The target is a transcriptional repressor from the Microgenomates group: MNTHLTLAHMQDKGLRITKVRRALIQLFSEHSIPYTANQIEKKLFAIGILVNKTTIYRELQFLSQNGYITEVYLHSNEISYESAELKHHHHLVCESCGNVDDVINCLVSELNREIYQKKKFKIRTHTLEFYGTCAKCAHIKHIK

The starting design is a 70-residue minibinder: SPLSEKRMREFARDVYEESQKSEQEGIDLLEAIEEMYGVRIDLDAFRRQARKGEVTPEFVYRLLLEAKNQ

Predicted starting complex, target first:
């Protein structure tokens, strides 16, 4: 996600650019990991933007409805959000330590083609998350 | 996206936490949820519970569930 291009796109659509909205676009442009509403509140506070949960949820709903961010459903008790422009981005969740990493995998295009050949189903989007054991935790467990 | 059970439990915790700051902050978040999901939440029941100092995440969850089932 590019901050300048995203803001220009919003202005071209006649959407209002508020102080909070600009900060959220910048947050999601600078980081490729998902954030919860609580983490967003803390990030905004750290840069001098004091807003409550109501404002945060209204802005997240706005950005999601306009296609700038998407909801990410992990095994946590909270829903996370990330840039909608992360193509082929998939999450790796360590079930031992809870660390979240990412992987970019282009092989989904081959799977989509095979599905179309077999079912004539045109895939618009997908969700894919991997749960397992990270390298650090695997070293401790001697998983081979 | 729909008002799922996971979403309702997350909102219930957040409404509870906002209400510990002030009753009005809890109401403001409930009103935002009404807007986001097109539901009607019993705000008067929330106000009465807050006046008694008895708001809990479970109480808020029940309000959300009742609103969803309308």
């Amino acid at each position: 996600m590019n901050t300048h291009l995203t803001l220009a796109h919003m202005q071209d659509k006649g959407l209002r650019i508020t102080k909070v909205r600009r900060a959220l676009i910048q947050l999601f442009s600078e980081h490729s990991i998902p954030y919860t509403a609580n983490q967003i509140e803390k990030k905004l506070f750290a840069i001098g933007i004091l807003v409550n949960k109501t404002t945060i949820y209204r802005e997240l709903q706005f950005l999601s409805q306009n296609g700038y961010i998407t909801e990410v459903y992990l095994h946590s008790n909270e829903i996370s959000y990330e840039s909608a422009e992360l193509k082929h981005h998939h999450h790796l969740v360590c079930e031992s330590c809870g660390n979240v990493d990412d992987v970019i995998n282009c092989l989904v295009s081959e799977l989509n083609r095979e599905i179309y050949q077999k079912k004539k189903f045109k895939i618009r989007t997908h969700t894919l998350e991997f749960y397992g054991t990270c390298a650090k935790c695997a070293h401790i467990k001697h998983i081979k | 996206s729909p008002l799922s059970e996971k979403r309702m439990r997350e909102f219930a915790r957040d409404v509870y936490e906002e209400s510990q700051k002030s009753e009005q902050e809890g109401i403001d978040l409930l009103e935002a949820i009404e807007e986001m999901y097109g539901v009607r939440i019993d705000l008067d029941a929330f106000r009465r519970q807050a006046r008694k100092g008895e708001v809990t995440p479970e109480f808020v969850y029940r309000l959300l569930l009742e609103a969803k089932n309308q």

The site spans a helical patch on the target (Lys53, Thr54, Tyr57, Arg58, Gln61) and a stretch of strand and loop from Glu71 to Tyr81. The binder's helix 1 touches both parts, while its helix 2 lies against the helical patch. The structures and binding effects here may be plausible, but all are computed, not measured. Each mutant is made from, and compared with, the best design so far, which I'll call the baseline.

Glu18→Gln, in binder helix 1, makes predicted binding weaker. Glu18 rests against target Lys53 but also sits near target Glu41, a like charge. Glutamine removes that repulsion and keeps the Lys53 contact, while binder Leu29 shifts from Lys53 to target Thr54. Possibly a negative charge beside the lysine is worth more than the repulsion costs.

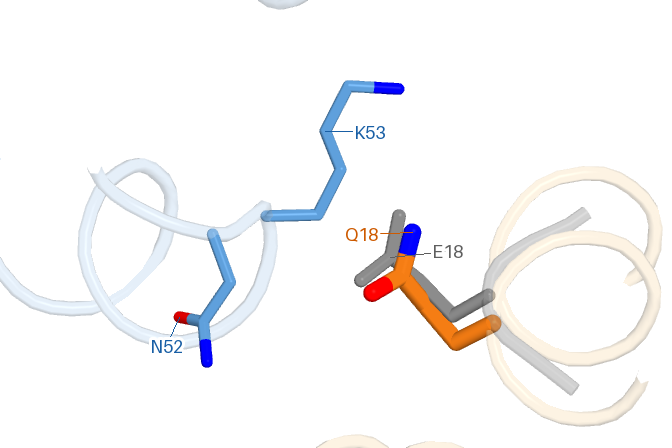
Binder Glu18→Gln near target Asn52 and Lys53, with the old side chain gray, the new one orange and target residues blue. Each close-up shows one of several predicted models, with close polar atoms joined by dashes; only those that persist from model to model count as bonds in the text.

With Glu35→Tyr, in helix 2, predicted binding is much weaker. The glutamate forms a salt bridge with target Arg58, and the mutant has no reliable placement on the target. Trading that charge pair for a bulky neutral ring is the likely cause.

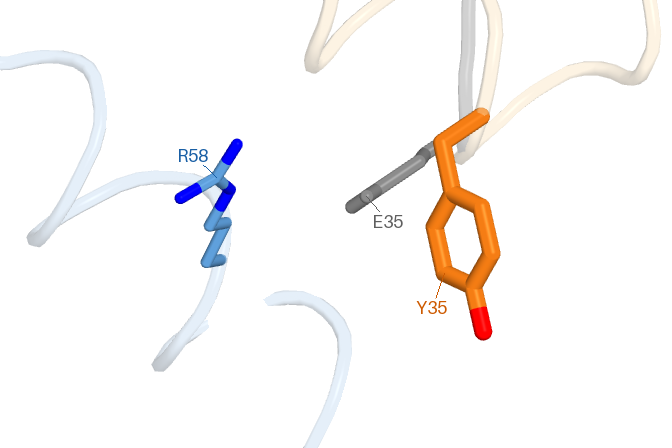
Binder Glu35→Tyr beside target Arg58.

Ala32→Glu, one turn earlier, also gives much weaker predicted binding. Ala32 nestles against target Arg58, so an acid might seem a natural partner, but the modelled complex becomes uncertain. The space probably suits a methyl group better than a long, charged side chain.

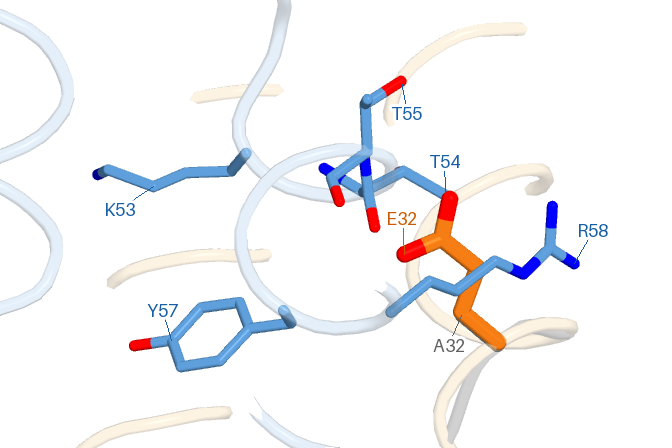
Binder Ala32→Glu overlaid on the earlier pose, with target Lys53, Thr54, Thr55, Tyr57 and Arg58.

Predicted binding is far weaker for Leu29→Gln, in the same helix. The leucine side chain leans on target Lys53, and its backbone hydrogen-bonds to target Thr54. Glutamine could make the same backbone bond, yet no convincing pose emerges, which suggests that the hydrophobic side chain matters.

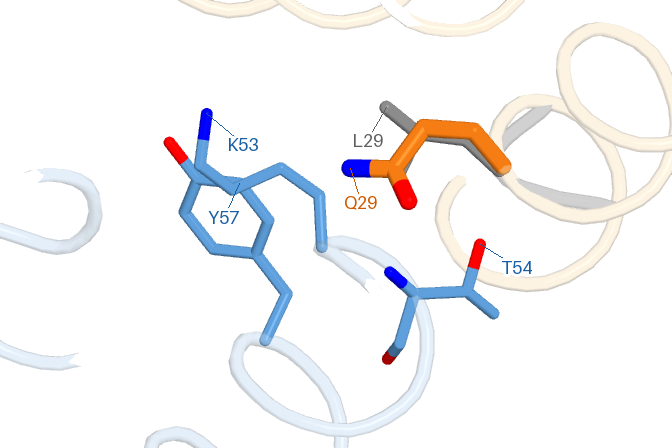
Binder Leu29→Gln overlaid on the earlier pose, with target Lys53, Thr54 and Tyr57.

Back in helix 1, Glu18→Ala leaves predicted binding weaker. Alanine lacks both the charge and most of the side chain that meets target Lys53, and the binder's position is now unclear. Both neutral replacements do worse, consistent with the acid being useful despite target Glu41 nearby.

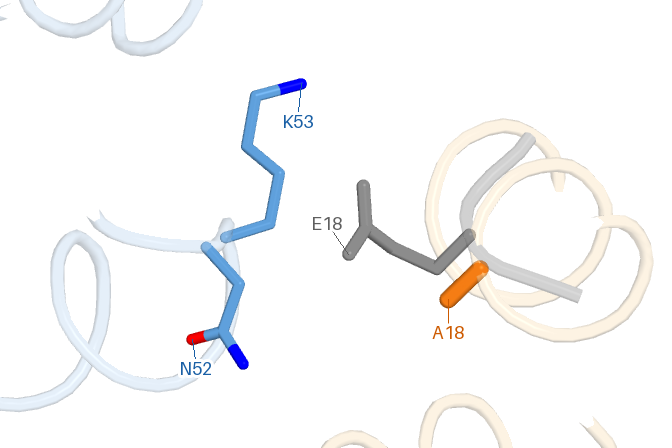
Binder Glu18→Ala near target Asn52 and Lys53.

The Lys21→Met mutant, further along helix 1, has much weaker predicted binding. Lys21 only grazes target Glu41, yet with methionine there is no dependable pose. The positive charge may offset the neighboring acids, but so faint a contact doesn't explain so large a drop.

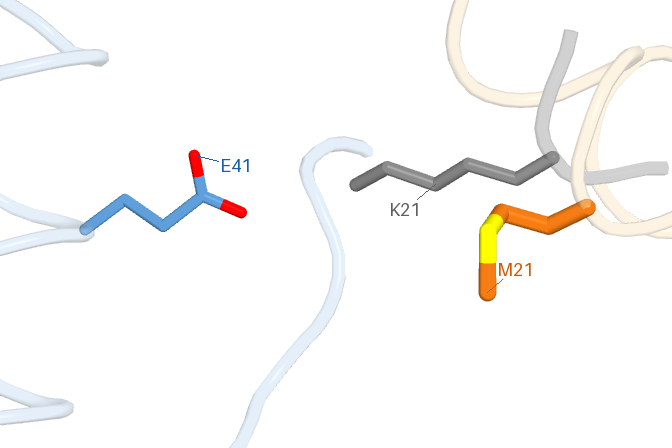
Binder Lys21→Met with target Glu41.

Glu10→Lys, also in helix 1, leaves predicted binding about the same. Glu10 hydrogen-bonds to target Tyr57 and the backbone of target Ile79, and lies against target Glu78. Lysine instead forms a salt bridge with Glu78 and a hydrogen bond to target Asn38, but approaches the like charge of target Lys53. Meanwhile, binder Lys6 loses its bonds to the target backbone at Leu74 and Ser76, and binder Arg7 switches from target Tyr81 to Tyr73. Gains and losses appear to cancel, and the mutation isn't kept.

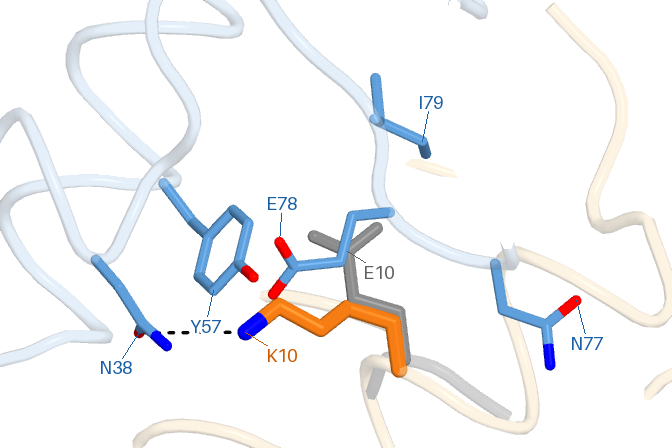
Binder Glu10→Lys among target Asn38, Tyr57, Asn77, Glu78 and Ile79.

With Glu10→Arg, predicted binding is again essentially unchanged. A salt bridge to target Glu78 replaces the glutamate's hydrogen bonds, binder Arg7 makes the same switch, and binder Lys6 loses its bond to target Leu74. It looks like another even trade, so the starting design remains the baseline.

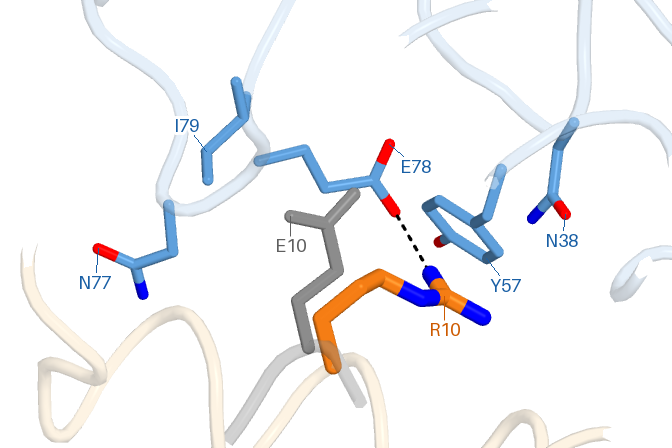
Binder Glu10→Arg among target Asn38, Tyr57, Asn77, Glu78 and Ile79.

Glu31→Asp, in helix 2, makes predicted binding stronger. The side chain keeps its charge and shortens by one carbon. Both versions merely brush target Arg58, so the contacts don't account for the gain. Asp31 joins the baseline.

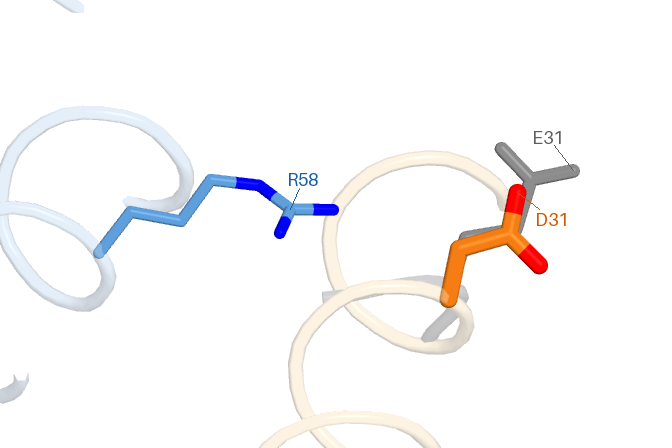
Binder Glu31→Asp near target Arg58.

For Asp28→Ile, a turn earlier, predicted binding is much weaker. In this baseline Asp28 has only marginal contact with target Thr54 and Arg58, and the mutant can't be placed with confidence. A branched hydrophobic residue may be a poor fit for this polar edge, though the contacts offer little evidence.

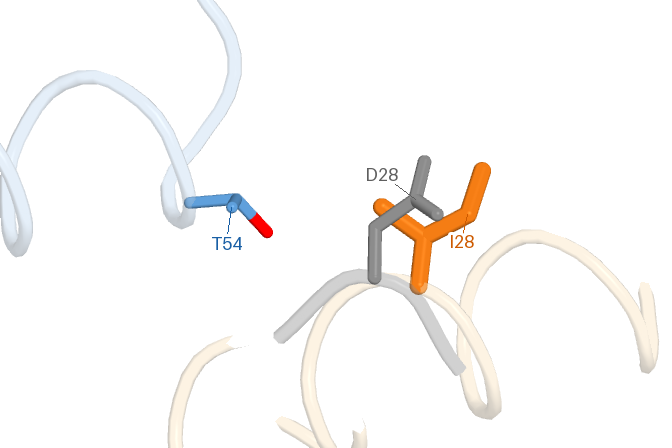
Binder Asp28→Ile beside target Thr54.

Asp14→Leu, in helix 1, gives weaker predicted binding. Asp14 makes a salt bridge with target Lys53 and a hydrogen bond to target Tyr57, and a leucine side chain can make neither. The binder adopts a different pose, with Leu14 against target His4, suggesting that the aspartate helps set its orientation.

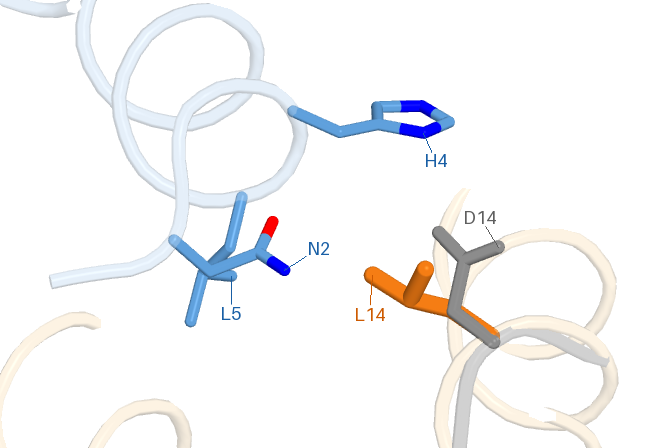
Binder Asp14→Leu, with the old binder overlaid on the new pose, near target Asn2, His4 and Leu5.

At the binder's N-terminus, Ser1→Tyr also comes out weaker in predicted binding. Serine hydrogen-bonds to target Glu71, whereas tyrosine finds no lasting partner. Both carry a hydroxyl, but the ring probably holds it too far out to preserve the bond.

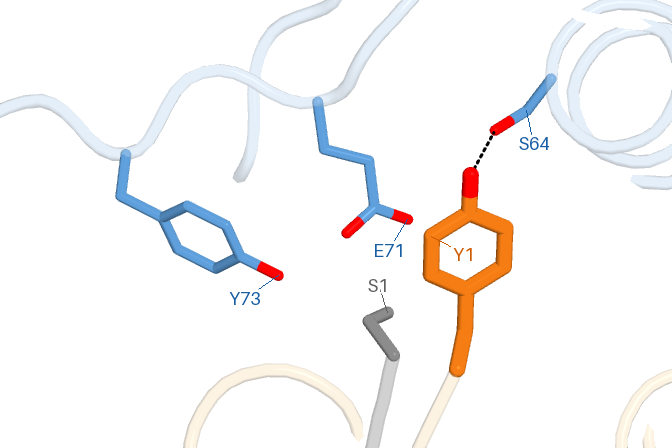
Binder Ser1→Tyr with target Ser64, Glu71 and Tyr73.

Predicted binding is stronger with Gln49→Ala, in helix 3. Neither residue makes a consistent contact with the target. Alanine favors helices and might steady the binder's fold, but that is only an inference. Ala49 is carried forward alongside Asp31.

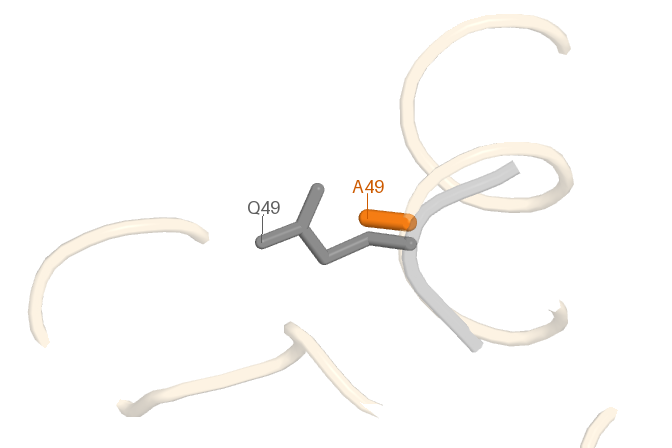
Binder Gln49→Ala, with no target residue close enough to draw.

Glu10→Gln makes predicted binding weaker than this new baseline. Glutamine keeps the hydrogen bonds to target Tyr57 and Ile79 and removes a charge clash with target Glu78, and binder Lys21 gains a salt bridge to target Glu41. However, binder Asp14 loses its packing against target Lys53, and binder Arg7 moves from target Tyr81 to Tyr73. That switch also occurs with Lys10 and Arg10 at no net cost, so the contacts give no clear explanation.

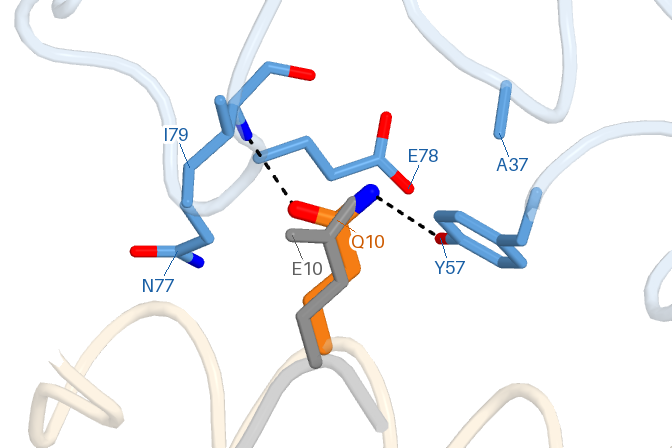
Binder Glu10→Gln among target Ala37, Tyr57, Asn77, Glu78 and Ile79.

Next door, Phe11→Gly results in much weaker predicted binding. The phenyl ring sits against target Tyr57, which glycine hardly reaches. Binder Ile33 picks up contact with that tyrosine, but binder Ser1, Arg7 and Glu10 lose their hydrogen bonds to target Glu71, Tyr81 and Tyr57, respectively. The ring seems to support the surrounding polar network, and glycine may also loosen the helix.

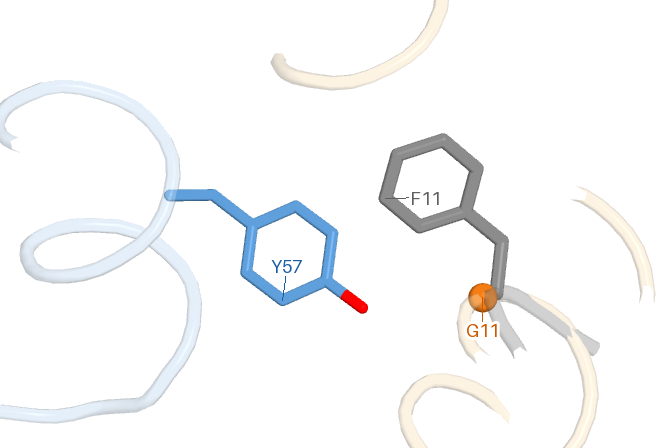
Binder Phe11→Gly beside target Tyr57.

Lys6→Ile, early in helix 1, yields stronger predicted binding. Lysine hydrogen-bonds to the target backbone at Leu74 and Ser76 and lies along target Asn77, Glu78 and Ile79. Isoleucine gives up those bonds but keeps the packing. A less flexible, hydrophobic side chain may cover this loop without the cost of pulling a charge out of water. Ile6 enters the baseline.

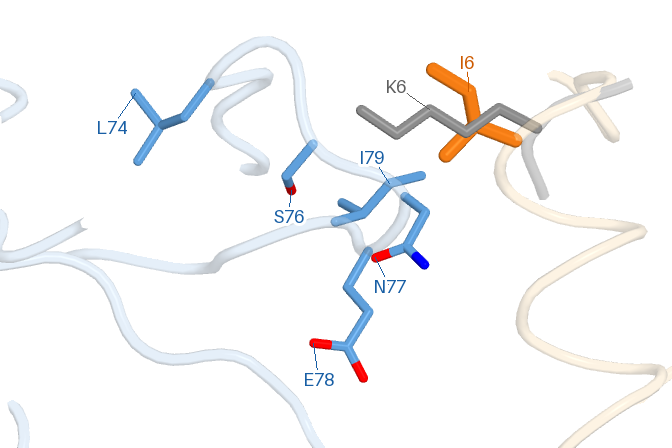
Binder Lys6→Ile with target Leu74, Ser76, Asn77, Glu78 and Ile79.

The best design overall combines Lys6→Ile, Glu31→Asp and Gln49→Ala. Its predicted binding is much stronger than the starting design's, and its interface is modelled with confidence.

Final sequence: SPLSEIRMREFARDVYEESQKSEQEGIDLLDAIEEMYGVRIDLDAFRRAARKGEVTPEFVYRLLLEAKNQ

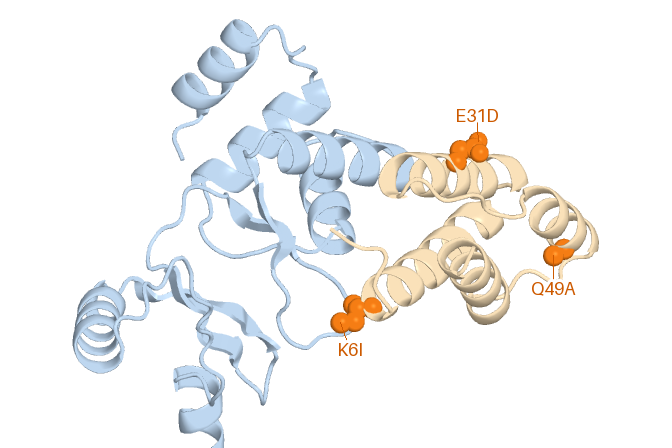
The final complex, with the target pale blue, the binder pale orange and the mutated side chains as orange spheres.

For this target, the predictions favor a binder that surrounds target Tyr57, with packing from binder Phe11 and Met36 and hydrogen bonds from binder Glu10 and Asp14. They favor acids facing the target's basic residues: Asp14 and Glu18 at Lys53, and Glu35 at Arg58. Helix 2 does best with a hydrophobic Leu29, a small Ala32 and short acids at 28 and 31. Toward the target's strands and loop, the preference is for isoleucine at binder position 6, with Ser1 and Arg7 engaging target Glu71. Away from the interface, alanine is preferred to glutamine at 49.

Binder position 10 accepts lysine or arginine but does worse with glutamine. The predictions also argue against neutralizing Asp14, Glu18, Lys21, Asp28 or Glu35, putting a large residue at 1 or 32, making 29 polar, or removing the ring at 11. Be wary of tidying up like-charge pairs in particular, since every neutral replacement tried at binder positions 10 and 18 weakens predicted binding.